# Fitting an antibody Fv to a YARHG domain-containing protein

A phenylalanine in a loop, just ahead of a helix, marks this site on a YARHG domain-containing protein from Chromatiaceae. Around it lie an alanine, a strand isoleucine and a scattering of polar and charged side chains.

Target sequence: MFKKTIFIAGLLFIYSTAASGEESENVVKKSRNGYCHYQTSDFYTRTMHFEKFETLAACIASGGKFPPTNKVNNATPEVKMSNSMICHDKNSAFYEQTKNFVAFENLENCRANGGK

Starting Fv: VH: QVQLTESGPGLVAPSQSLSITCTVSGFSLTDYAVHWVRQPPGKGLEWLVVIYASGSAKYNSALKSRLSISKDNSKSQVFLKMNSLQTDDTAMYYCARDDEDDYWGQGTTLTVSS VL: DIELTQSPATLSVTPGDSVSLSCRASQSIEIFLHWYQQKSHESPRLLIKYADTRYSGIPSRFSGSGSGTDFTLSINSVETEDFGMYFCQQTRSLPITFGGGTKLEIK

Binder residues carry HC or LC for the heavy or light chain, and all others belong to the target. Numbering runs sequentially along each chain. The structures and the direction of every change in binding come from computation, and no measurement has confirmed them.

At the start, CDR-L3 lies against target A93 and F94, the heavy chain covers E96 and Q97 on the helix, and light-chain aromatics rest on I86. Each step makes one substitution in the incumbent, the best design so far.

## Step 1: LC R92F

The predicted effect of LC R92F, in CDR-L3, is strongly negative. The arginine forms a salt bridge with target D89, whereas the phenylalanine variant cannot be placed reliably on the target. There are no new contacts to read, but losing the charge pair is a likely cause.

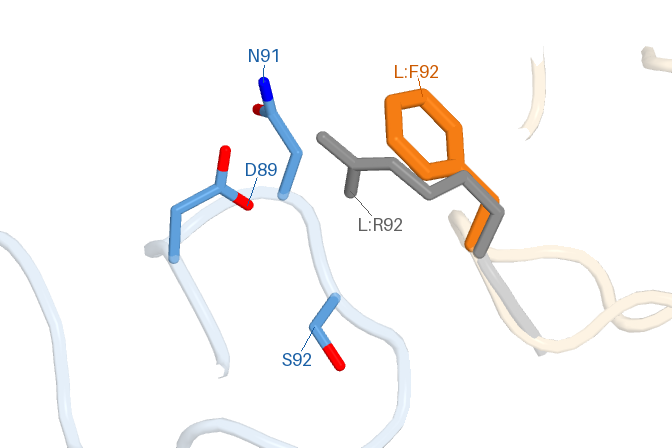
LC R92F near target D89, N91 and S92, with the old side chain in gray, the new one in orange and target residues in blue. Each close-up shows one of several predicted models, with close polar atoms joined by dashes; the description keeps to bonds found in a majority of the models.

## Step 2: LC R92Q

Glutamine at the same position also has a strongly negative predicted effect. Again, no trustworthy arrangement of the complex emerges. Glutamine can donate hydrogen bonds but is shorter and uncharged, so polarity alone seems insufficient opposite D89. The starting design remains the incumbent.

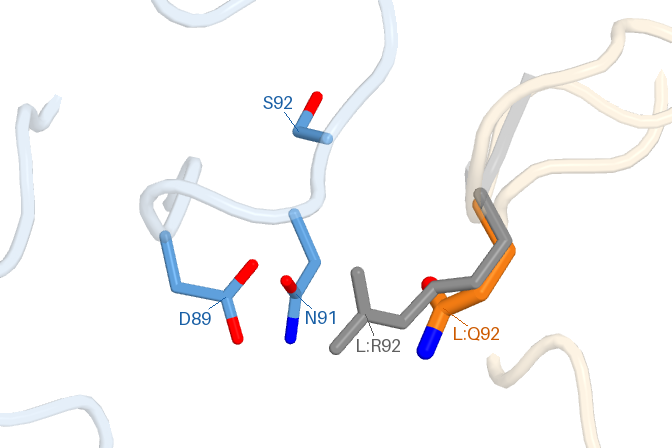
LC R92Q with target D89, N91 and S92.

## Step 3: HC A33S

For HC A33S, in CDR-H1, the prediction is neutral. Serine rests against target Q97 just as alanine does, and its hydroxyl picks up no new partner. Either small residue appears to fit, and alanine stays.

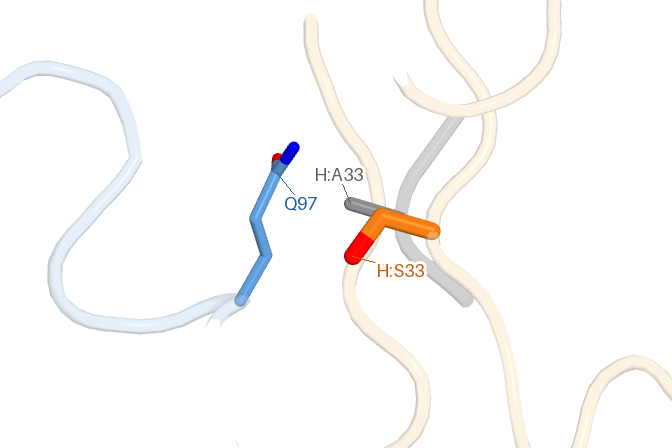
HC A33S beside target Q97.

## Step 4: LC T91S

LC T91S, in CDR-L3, has a positive predicted effect and enters the incumbent. Both residues make a main-chain hydrogen bond to the backbone of target A93 and lie against F94, so the contacts do not explain the gain. Dropping threonine's methyl branch may let the loop settle more comfortably by the ring.

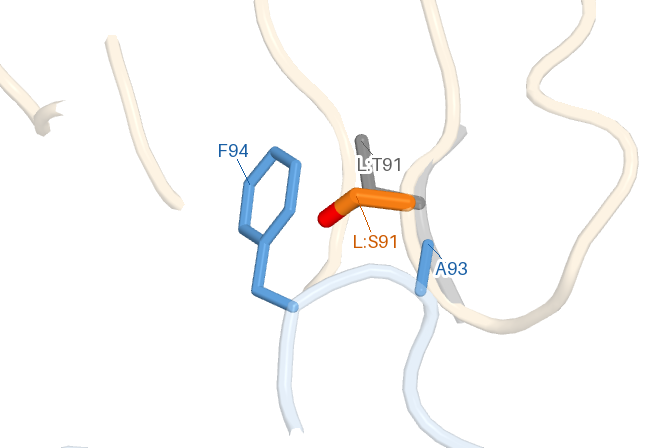
LC T91S with target A93 and F94.

## Step 5: HC D98R

Reversing a CDR-H3 charge with HC D98R is predicted to be positive, and the arginine is carried forward. In the incumbent, the aspartate bonds to target Q97 through its backbone, and arginine does likewise. Elsewhere, LC I96 regains the packing on F94 that it had in the starting model. Since the new side chain finds no partner, the benefit may come from removing a carboxylate near a helix that carries the acidic E96.

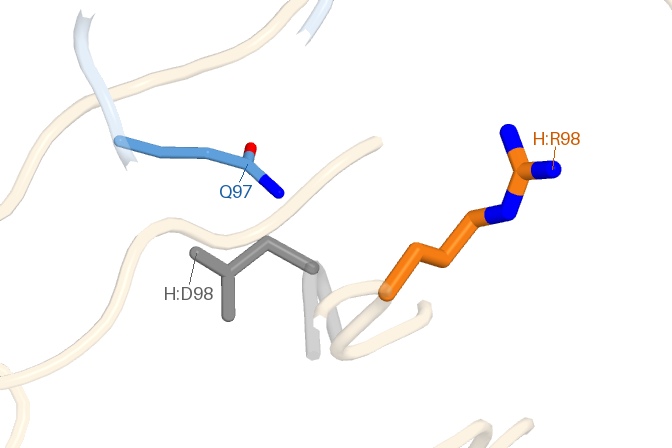
HC D98R beside target Q97.

## Step 6: LC F32Y

Adding a hydroxyl in CDR-L1 with LC F32Y leaves the prediction essentially unchanged. Phenylalanine packs against target I86, while tyrosine hydrogen-bonds to R111 and the backbone of C87. The backbone of LC Y50 also gains a bond to K116. These polar contacts may only repay the cost of displacing water, and phenylalanine is retained.

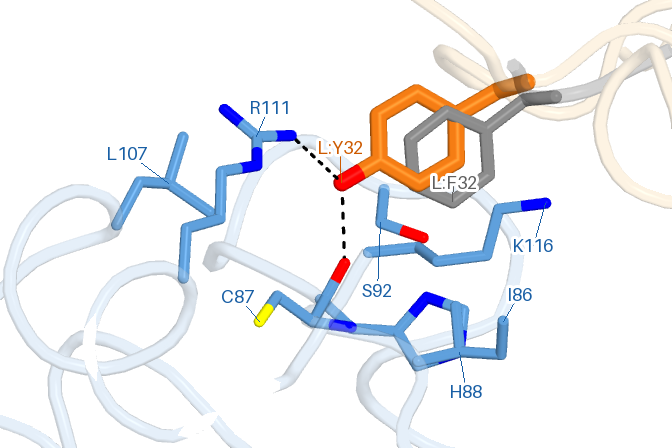
LC F32Y among target residues including I86, C87, R111 and K116.

## Step 7: LC I96F

With LC I96F, in CDR-L3, the predicted effect is strongly negative. The ring touches target A93 and F94, as isoleucine does, and LC Y50 even gains contact with F94. Those contacts do not account for the loss. A plausible reading is that a large, rigid side chain crowds the target loop, and the incumbent keeps isoleucine.

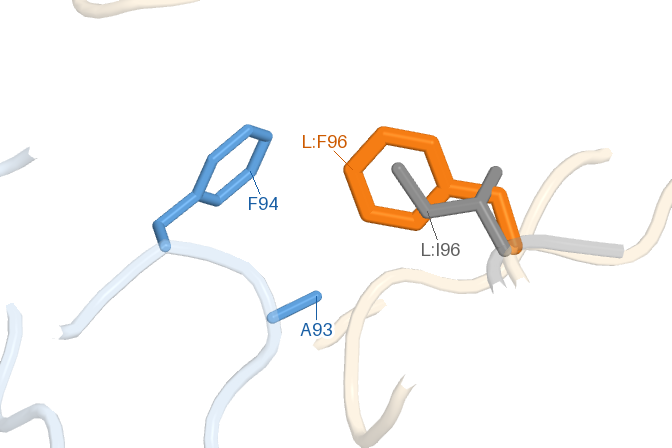
LC I96F with target A93 and F94.

## Step 8: LC I31P

LC I31P, in CDR-L1, comes out neutral in the prediction and is not adopted. Proline preserves isoleucine's contact with target K116, although neighbouring LC E30 loses its salt bridge to R111. That charge pair therefore seems to contribute little, perhaps because water solvates both partners well.

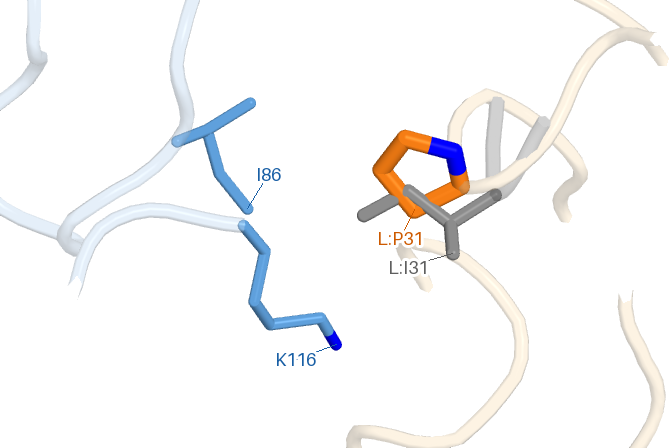
LC I31P near target I86 and K116.

## Step 9: HC Y52F

Removing a CDR-H2 hydroxyl through HC Y52F has a negligible predicted effect. Either ring lies across target E96 and Q97, which suggests that the aromatic surface makes this contact and the hydroxyl is dispensable. Tyrosine stays.

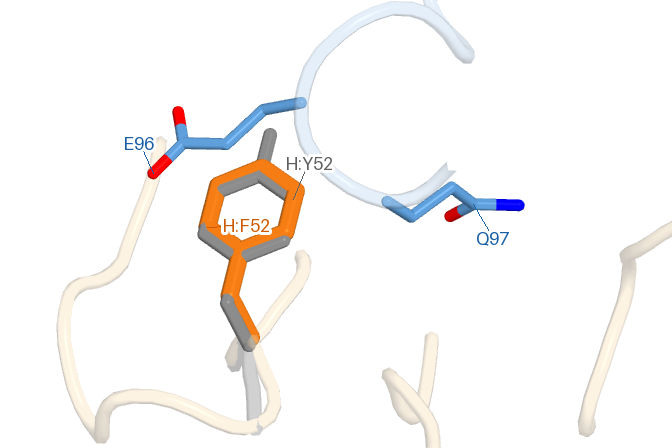
HC Y52F beside target E96 and Q97.

## Step 10: LC S91G

The prediction for LC S91G is strongly negative, so serine remains. Glycine keeps the main-chain bond to target A93 but no longer packs on F94, and it may also loosen CDR-L3. Taken with threonine, this points to a narrow preference for a side chain that is small and unbranched yet still reaches the ring.

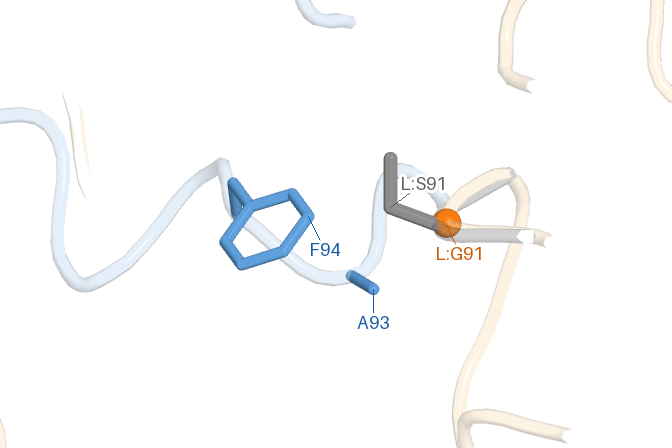
LC S91G with target A93 and F94.

## Step 11: LC L94S

Further along CDR-L3, LC L94S is predicted to be neutral. Leucine sits against target A93, while serine only grazes A93 and N91. Giving up that hydrophobic contact apparently costs little, but nothing is gained, and leucine is kept.

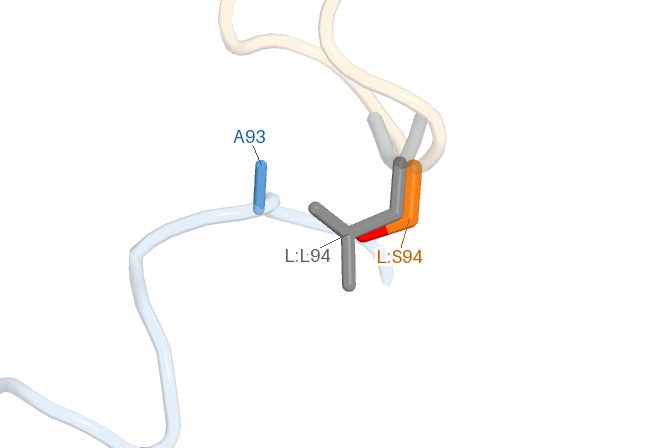
LC L94S beside target A93.

## Step 12: LC L94Y

A negative predicted effect follows from LC L94Y, and the incumbent stands. Tyrosine keeps leucine's packing on target A93 and adds a hydrogen bond to its backbone, but LC I96 loses contact with F94. Because serine is tolerated here, bulk is the likelier problem: the ring may shift how CDR-L3 sits on the target loop.

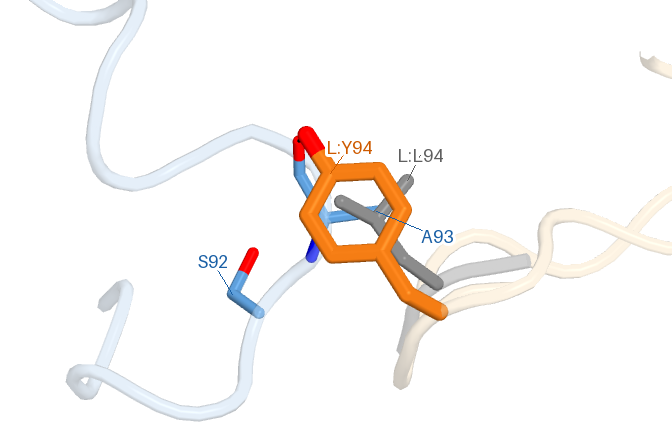
LC L94Y near target S92 and A93.

## Step 13: HC R98S

Back in CDR-H3, HC R98S makes no appreciable difference to the prediction. The backbone bond to target Q97 survives the loss of arginine's length and charge. This supports the idea that the earlier gain comes from removing aspartate. Arginine stays in the incumbent.

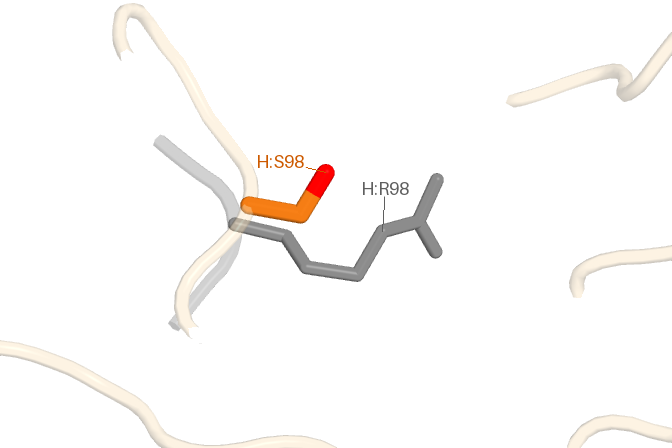
HC R98S, with no target residue near enough to be drawn.

## Step 14: HC R98Y

The predicted effect of HC R98Y is neutral, and arginine is again retained. Tyrosine holds the same backbone bond to target Q97 and adds packing on F94, to no evident benefit. Basic, small polar and aromatic residues all fare alike here, leaving the acidic one as the exception.

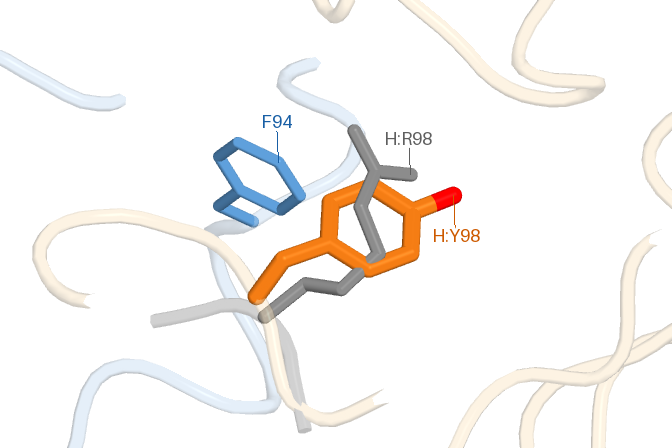
HC R98Y beside target F94.

## Step 15: LC I96V

Shortening the side chain with LC I96V gives a neutral prediction. Isoleucine packs against target A93 and F94, whereas valine merely brushes A93. Set beside phenylalanine, this suggests that the position tolerates a small gap much better than extra bulk, and that its own contact with F94 is not essential. Isoleucine remains.

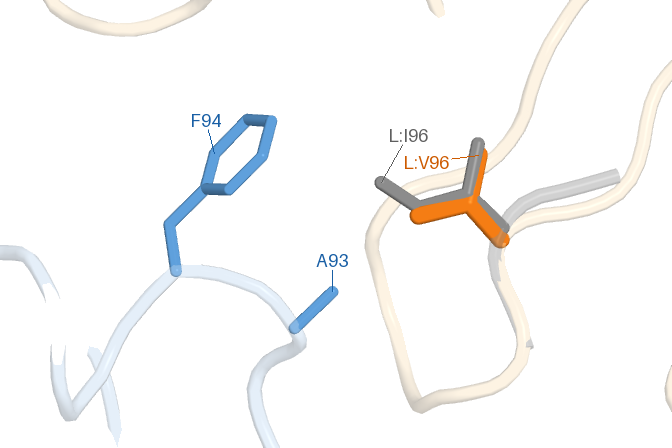
LC I96V with target A93 and F94.

## Step 16: HC D31R

HC D31R, a charge reversal in CDR-H1, has next to no predicted effect and is left out. Aspartate and arginine each make only glancing contact with target K99. Arginine might be expected to repel a lysine, but the pair is probably too loosely associated for charge to matter.

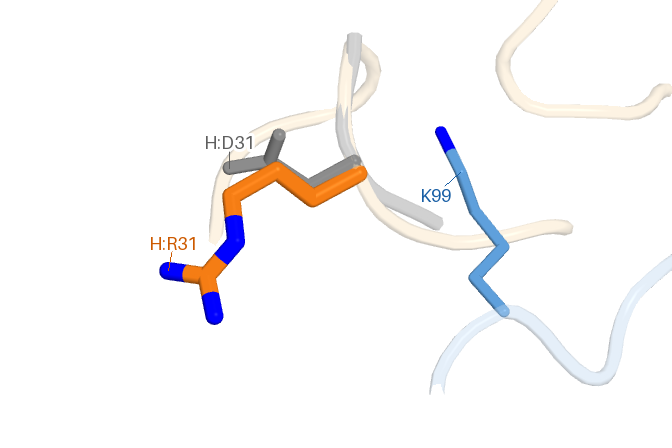
HC D31R near target K99.

## The final design: LC T91S and HC D98R

The best design overall carries LC T91S and HC D98R. Their combined predicted effect relative to the start is strongly positive, and the interface is modelled with confidence.

Final Fv: VH: QVQLTESGPGLVAPSQSLSITCTVSGFSLTDYAVHWVRQPPGKGLEWLVVIYASGSAKYNSALKSRLSISKDNSKSQVFLKMNSLQTDDTAMYYCARRDEDDYWGQGTTLTVSS VL: DIELTQSPATLSVTPGDSVSLSCRASQSIEIFLHWYQQKSHESPRLLIKYADTRYSGIPSRFSGSGSGTDFTLSINSVETEDFGMYFCQQSRSLPITFGGGTKLEIK

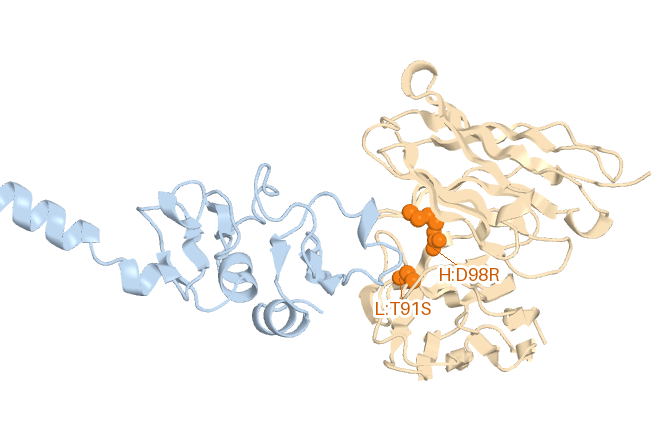
The whole final complex, with the target in pale blue, the binder in pale orange and the side chains that differ from the start as orange spheres.

## What this target wants from a binder

The predictions favor a closely fitted CDR-L3 over the target loop from D89 to F94. They call for arginine at LC 92, facing D89, and serine at LC 91, where the backbone bonds to A93 and the small side chain meets F94. LC 96 suits a modest aliphatic residue such as isoleucine or valine, and LC 94 accepts leucine or serine.

Against the helix, the models accept a small residue at HC 33 and either tyrosine or phenylalanine at HC 52. HC 98 holds Q97 through its backbone and does about equally well with arginine, serine or tyrosine. The final model also has hydrogen bonds from HC H35 to Q97, HC S56 to E96 and HC E100 to S82 and S84, along with LC Y50 against I86 and H88 and a salt bridge from LC D52 to K116. None of those positions is varied, so their importance is untested.

The predictions argue against replacing LC R92 with an uncharged residue, putting glycine at LC 91, placing aromatic rings at LC 94 or LC 96, and keeping aspartate at HC 98. Extra hydrogen bonds or packing do not by themselves improve predicted binding here, where side-chain size and charge appear to count for more.